# Tuning a nanobody against a bacterial ApeI dehydratase-like protein

The starting design is a 122-residue nanobody that lies across strands and neighbouring loops of a bacterial ApeI dehydratase-like domain-containing protein.

Target: MTKNEQEAWYSLTNIKRTSSNEIFADAIAYENSPWFSGHFPGEPILPGVAQLGMVFNVIKRVCGKNWKISGVKRVKFKRIIKPGDKIKIITNKKDDENSLHTFQVMVDSHIACSGILAVEKITDKNIG

Starting nanobody: QVQLQESGGGSVQAGGSLKLSCAASGRTFSRYYIGWFRQAPGQDREFVATIFRAGGTSYADSVKGRFTISRDNAKNTGYLQMNSLKPEDTAVYYCAAASPLVDDEPEDFDYWGQGTQVTVSS

In silico complex, binder last:
Amino acid sequence: MTKNEQEAWYSLTNIKRTSSNEIFADAIAYENSPWFSGHFPGEPILPGVAQLGMVFNVIKRVCGKNWKISGVKRVKFKRIIKPGDKIKIITNKKDDENSLHTFQVMVDSHIACSGILAVEKITDKNIG
Amino acid sequence: QVQLQESGGGSVQAGGSLKLSCAASGRTFSRYYIGWFRQAPGQDREFVATIFRAGGTSYADSVKGRFTISRDNAKNTGYLQMNSLKPEDTAVYYCAAASPLVDDEPEDFDYWGQGTQVTVSS
């Protein structure tokens, strides 16, 4: 996957820290994203991996870019998210080292995806 | 620990309204996500609504547009406004609290009230 093949799937707006542990963001998935055309003609959906990427990007916008996803726990995909849906993302830090974050991805006042995202800091020897 | 006490239950005719309250003991109410669940006889507890610490809300499909969850942190109280009530809404309603929340399942809430009966007659 190259830069020229990856278009913005979504926008993140209104990103704010609502407490020492909580981050809130609004998002919308673009209707004309090329990834939607490959995800079921006539019934476009936001892939689960894209939803987790959105959550991770919210965390990075507040916590910095020197993190990578190391795992997921208790992830549930409860509702399909379609292009144009208004999305709310809530994350909460679970630990003092910023390595575990609970999250909810919400559409129409329903939790569409929930779980725990594990992240780890990128070491200096791998920054180059 | 937090203790939760529901009130405002009762009997009402279909189409009517009730407002439930969830009073919390303790000055840390603002730290909690507050949820409402209900249980009809012979059924599992069912998610109704959650209000997040920052005011975001989530609703079950069966109540969206008819029920409104809210909170008043100064009064350590959560609320569930129930409009356009149907006989299917008849249940014991429970208030619950979590910090933090993962999902809207009963096992994700740490503290529970005793429940208040709501009966909707046709």

Numbering runs sequentially along each chain, without an antibody scheme. The nanobody's CDR1 reaches target Glu22 and Asn92, CDR2 covers target Ile90 and Met106, and acidic CDR3 faces target Arg74, Lys76 and Lys78. All structures and binding changes here are computational predictions, unconfirmed by measurement.

Each step mutates the nanobody and compares it with the current lead, initially the starting design.

## Step 1: Tyr33Gln

Q: In CDR1, Tyr33 hydrogen-bonds to target Glu22 and Asn92. Is Tyr33Gln worth pursuing for binding?

A: No, it is predicted to bind far worse, with no reliable pose. Glutamine can hydrogen-bond but probably lacks the ring's reach and rigidity.

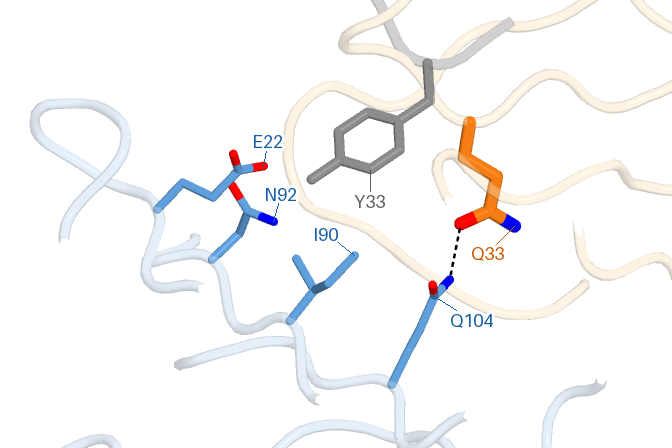
Tyr33Gln beside target Glu22 and Asn92, with the old side chain gray, the new one orange and target residues blue. Throughout, dashed lines are the polar contacts of just the one model drawn; a bond that most other predictions lack is treated as absent in the text.

## Step 2: Ala54Asn and Ser58Met

Q: In CDR2, Ala54 rests against target Thr18, while Ser58 grazes target Met106 and Ser109 through Ile111. What happens to affinity with Ala54Asn and Ser58Met?

A: Predicted affinity falls sharply, and the placement becomes uncertain. Either larger side chain could crowd the interface.

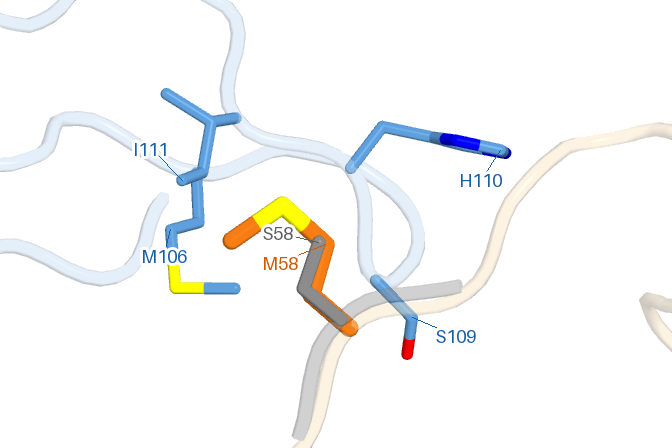
Ser58Met, laid onto the earlier pose, near target Met106, Ser109, His110 and Ile111.

## Step 3: Arg31Asp

Q: Arg31 in CDR1 has no lasting target contact. Does Arg31Asp make a better binder?

A: Yes, by prediction, and it becomes the current lead. Aspartate has no lasting contact either, so contacts don't explain the gain. Negative charge may suit this lysine-rich target.

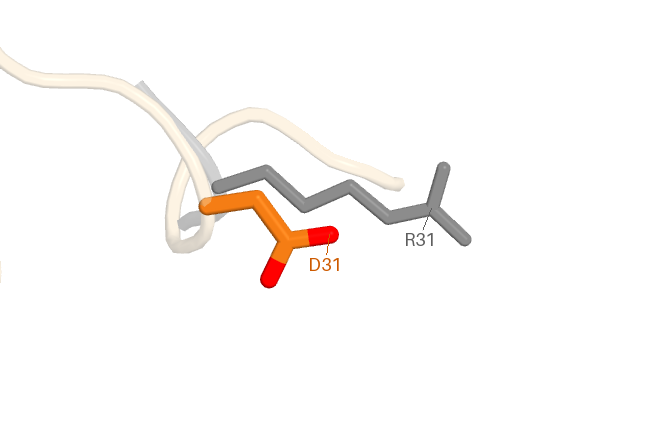
Arg31Asp, with no target residue close enough to draw.

## Step 4: Leu101Phe

Q: In CDR3, Leu101's backbone hydrogen-bonds to target Thr102 and Gln104. Is Leu101Phe worth pursuing?

A: No, modelled binding is far worse, with no dependable pose. A bulky ring may push that backbone out of position.

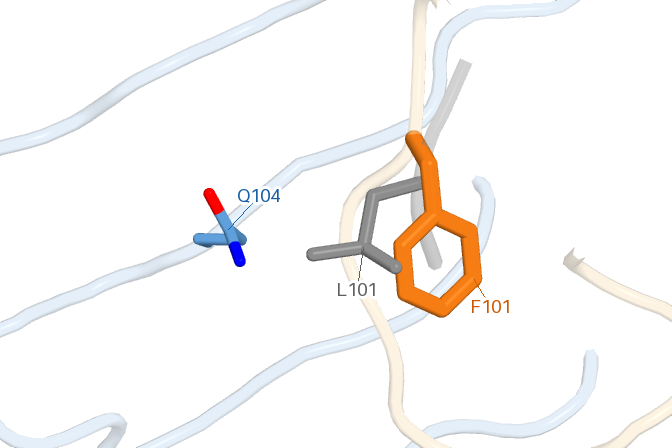
Leu101Phe beside target Gln104.

## Step 5: Pro100Val

Q: Pro100 in CDR3 nestles against target Asn92 and Thr102. What does Pro100Val do to affinity?

A: Computed affinity drops steeply, and the complex is poorly defined. Proline's constrained backbone probably shapes the loop for binding.

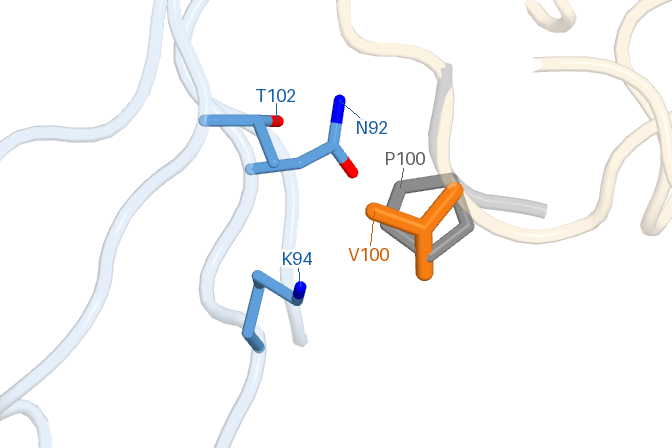
Pro100Val near target Asn92, Lys94 and Thr102.

## Step 6: Ser99Thr and Leu101Phe

Q: In CDR3, Ser99 has no persistent target contact, while Leu101's backbone bonds to target Thr102 and Gln104. Do Ser99Thr and Leu101Phe make a better binder?

A: No, a much worse one by prediction, without a trustworthy pose. Leu101Phe alone does the same, so threonine offers no evident rescue.

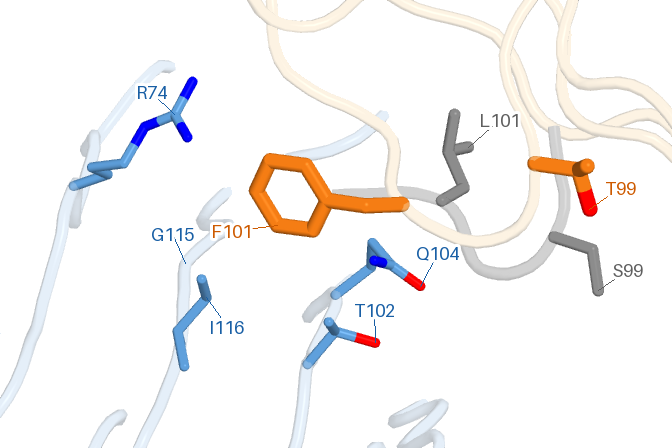
Ser99Thr and Leu101Phe with target Arg74, Thr102 and Gln104.

## Step 7: Asp103Asn and Asp108Glu

Q: In CDR3, Asp103 forms salt bridges with target Lys76 and Lys78 and hydrogen-bonds to target Ser114. The nanobody's Asp108 pairs with target Arg74. Is Asp103Asn with Asp108Glu worth pursuing?

A: No, it is expected to bind far worse, and no clear pose emerges. Lost charge at 103 or added length at 108 could disrupt the pairing.

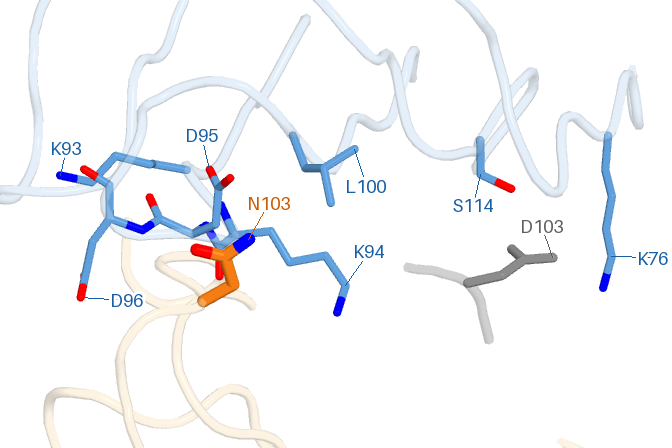
Asp103Asn, laid onto the earlier pose, near target Lys76, Lys94 and Ser114.

## Step 8: Thr57Ile and Tyr59Leu

Q: In CDR2, Thr57 skims target Met106 and Ser109, while Tyr59's backbone hydrogen-bonds to target Ser109 and His110. What happens to affinity with Thr57Ile and Tyr59Leu?

A: Predicted affinity holds about steady, so the current lead stays. The same contacts persist, plausibly because backbone bonds don't require tyrosine's ring.

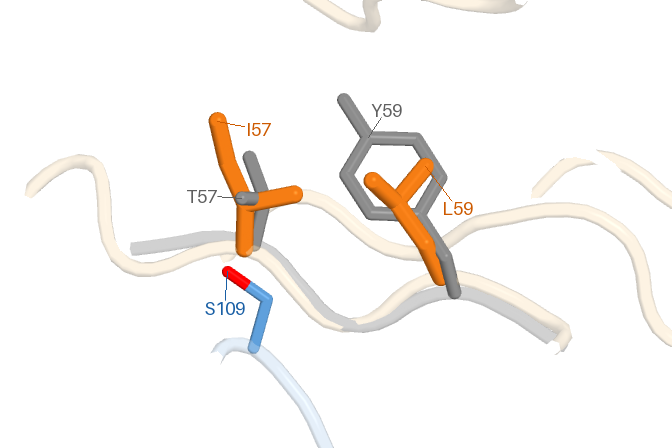
Thr57Ile and Tyr59Leu beside target Ser109.

## Step 9: Gly56Val

Q: Gly56 in CDR2 makes no regular target contact. Does Gly56Val make a better binder?

A: Yes, in the model, and it joins Arg31Asp in the current lead. Valine settles against target Phe24, Lys88, Ile90 and Met106. Covering this largely hydrophobic patch likely outweighs framework Lys64 losing touch with target His110.

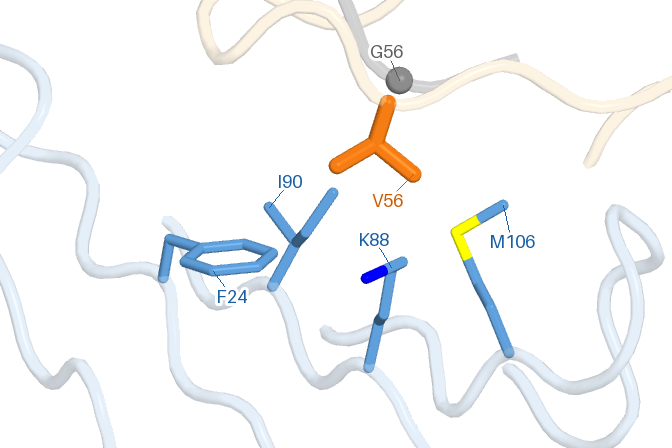
Gly56Val among target Phe24, Lys88, Ile90 and Met106.

## Step 10: Tyr33Lys and Val102Tyr

Q: Tyr33 bonds to target Glu22 and Asn92. CDR3's Val102 fits against target Arg74, Thr102, Gly115 and Ile116, its backbone bonding to target Gln104. Is Tyr33Lys with Val102Tyr worth pursuing?

A: No, predicted binding is far weaker, with no settled pose. Losing the ring at 33, overfilling the space at 102, or both could be responsible.

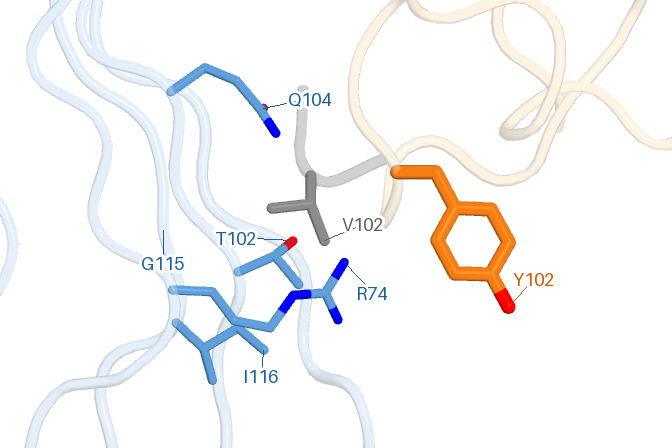
Val102Tyr among target Arg74, Thr102, Gln104, Gly115 and Ile116.

## Step 11: Arg53Ala and Leu101Ile

Q: CDR2's Arg53 forms a salt bridge with target Glu22, hydrogen-bonds to target Asn92 and touches target Ser19. Leu101's backbone bonds to target Thr102 and Gln104. What do Arg53Ala and Leu101Ile do to affinity?

A: Computed affinity rises, and both enter the current lead. Ile101 keeps the backbone bonds. The salt bridge goes, but the Ala53 and Ala54 backbones now bond to target Glu22, and Asp31 bonds to target Ser20. Trimming arginine may let the loops sit closer, though neither mutation is tested alone.

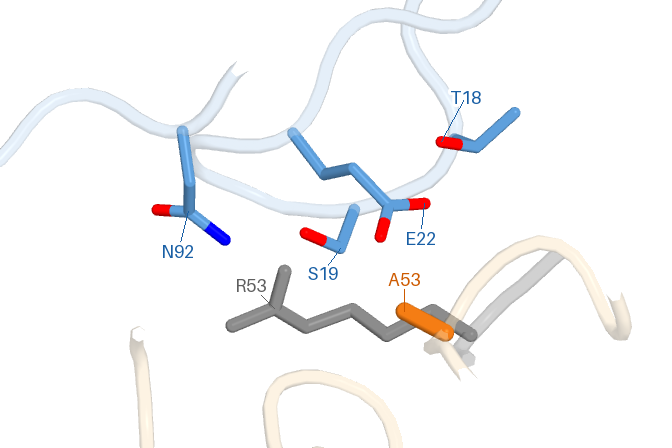
Arg53Ala near target Thr18, Ser19, Glu22 and Asn92.

## Step 12: Asp104Ile

Q: Asp104 in CDR3 leans on target Ile111. Does Asp104Ile make a better binder?

A: No, a far worse one by prediction. Isoleucine only brushes target Lys78 and Ile111, and Lys64 loses its hold on target Asp108 and His110. Negative charge probably matters near Lys78, which Asp104 pairs with in the starting design.

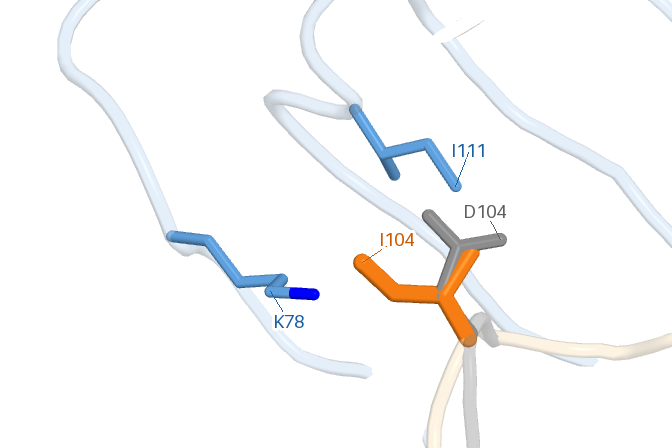
Asp104Ile beside target Lys78 and Ile111.

## Step 13: Ala54Arg and Asp108Ser

Q: Ala54 touches target Thr18 and Phe24, its backbone bonding to target Glu22. The nanobody's Asp108 pairs with target Arg74. Is Ala54Arg with Asp108Ser worth pursuing?

A: No, modelled binding is much worse. Arg54 bonds to target Thr18's backbone but leaves Phe24 and Glu22. Ser108 gives up Arg74, and Asp103 loses its salt bridge to target Lys78. Both mutations add net positive charge, and either could be costly.

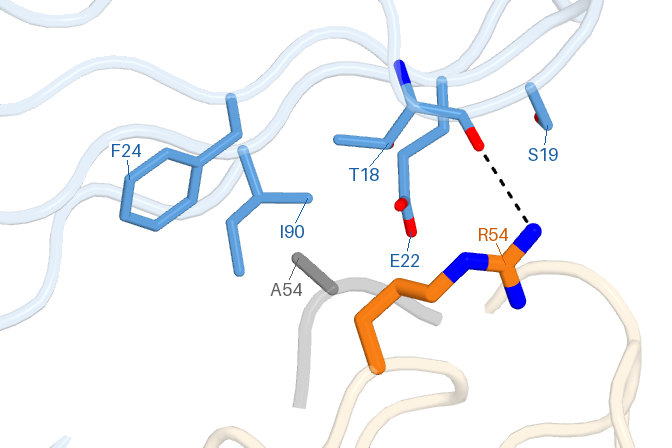
Ala54Arg near target Thr18, Glu22 and Phe24.

## Step 14: Ser58His and Tyr59Gln

Q: Ser58 lightly meets the target around His110, while Tyr59 lies against target Ser109, bonded backbone to backbone. What happens to affinity with Ser58His and Tyr59Gln?

A: Predicted affinity falls. His58 presses against target Met106, His110 and Ile111, and Gln59 keeps the backbone bond. However, Lys64 loses its salt bridge to target Asp108, and Val102 leaves target Thr102, suggesting a shifted fit.

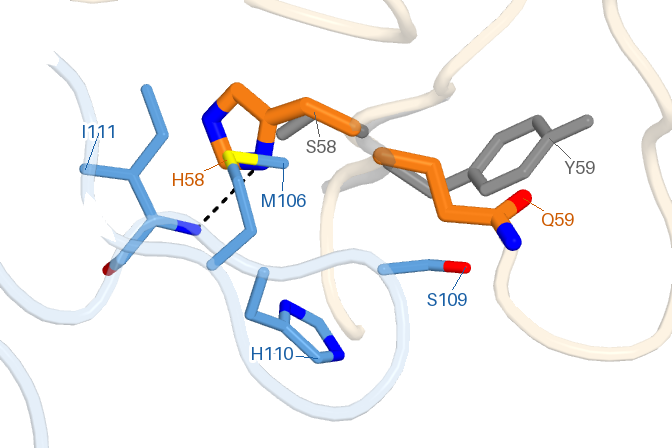
Ser58His and Tyr59Gln near target Met106, Ser109, His110 and Ile111.

## Step 15: Asp103Arg

Q: Asp103 pairs with target Lys76 and Lys78. Does Asp103Arg make a better binder?

A: No, it is predicted to be far worse, with no credible pose. The lysines likely repel arginine, and both replacements tried here remove the negative charge.

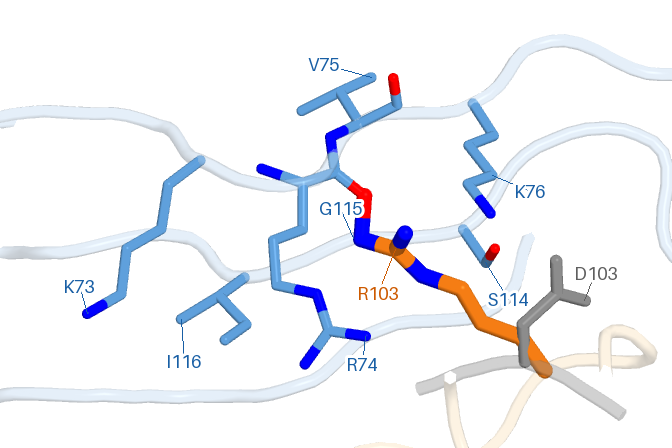
Asp103Arg near target Lys73, Arg74, Lys76 and Ser114.

## Step 16: Tyr33Thr and Ser58Arg

Q: Tyr33 bonds to target Glu22 and Asn92, while Ser58 grazes target Met106 and Ser109 through Ile111. Is Tyr33Thr with Ser58Arg worth pursuing?

A: No, it is expected to bind worse. Thr33 scarcely reaches target Glu22. Arg58 meets target Met106 and Ile111, but Tyr59 loses its backbone bond to target Ser109, and framework Asp61 releases target Arg79 and His110. Lost reach at 33 and crowding at 58 may both contribute.

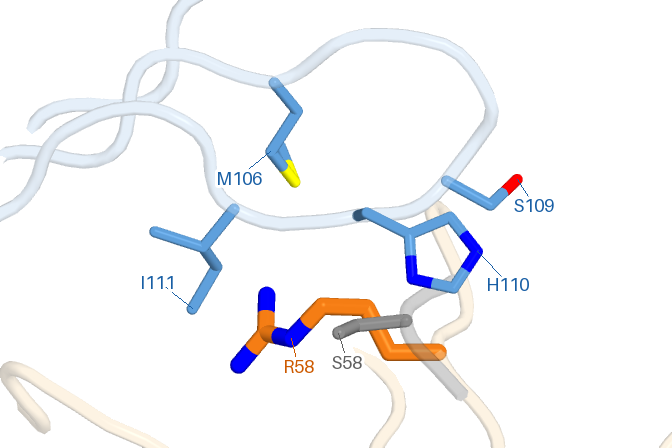
Ser58Arg near target Met106, Ser109, His110 and Ile111.

## What this target wants

The best design comes from step 11 and carries Arg31Asp, Arg53Ala, Gly56Val and Leu101Ile. It has a confidently modelled interface and is predicted to bind far better than the start.

Final nanobody: QVQLQESGGGSVQAGGSLKLSCAASGRTFSDYYIGWFRQAPGQDREFVATIFAAGVTSYADSVKGRFTISRDNAKNTGYLQMNSLKPEDTAVYYCAAASPIVDDEPEDFDYWGQGTQVTVSS

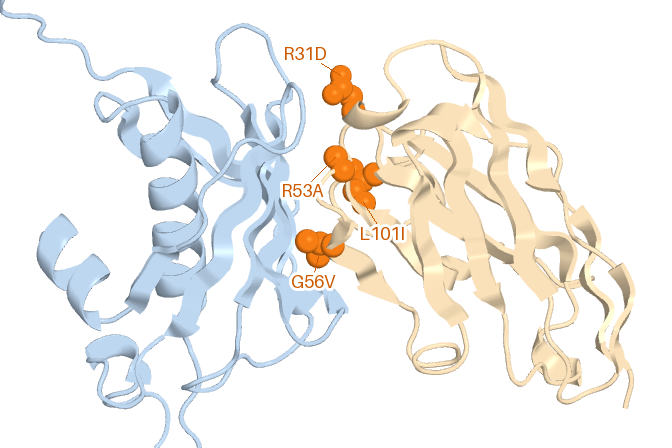
The final complex, with the target pale blue, the nanobody pale orange and side chains that differ from the start as orange spheres.

The predictions favor an acidic CDR3, with nanobody Asp103, Asp104, Glu105 and Asp108 facing the target's basic stretch of Arg74, Lys76 and Lys78. They also favor Pro100 and aliphatic residues at 101 and 102, whose backbones bond to the target strand carrying Gln104.

In CDR1, they prefer aspartate at 31 and tyrosine at 33. In CDR2, Phe52 and Val56 cover the hydrophobic patch around target Ile90 and Met106, while small residues at 53 and 54 appear to suit backbone bonding to target Glu22. Position 59 seems to work mainly through its backbone, with framework Asp61 and Lys64 adding salt bridges nearby.

The predictions argue against stripping negative charge from CDR3, replacing Tyr33 or Pro100, or putting phenylalanine at 101. Larger residues at 54, 58 and 102 also look risky, though they appear only in paired mutations.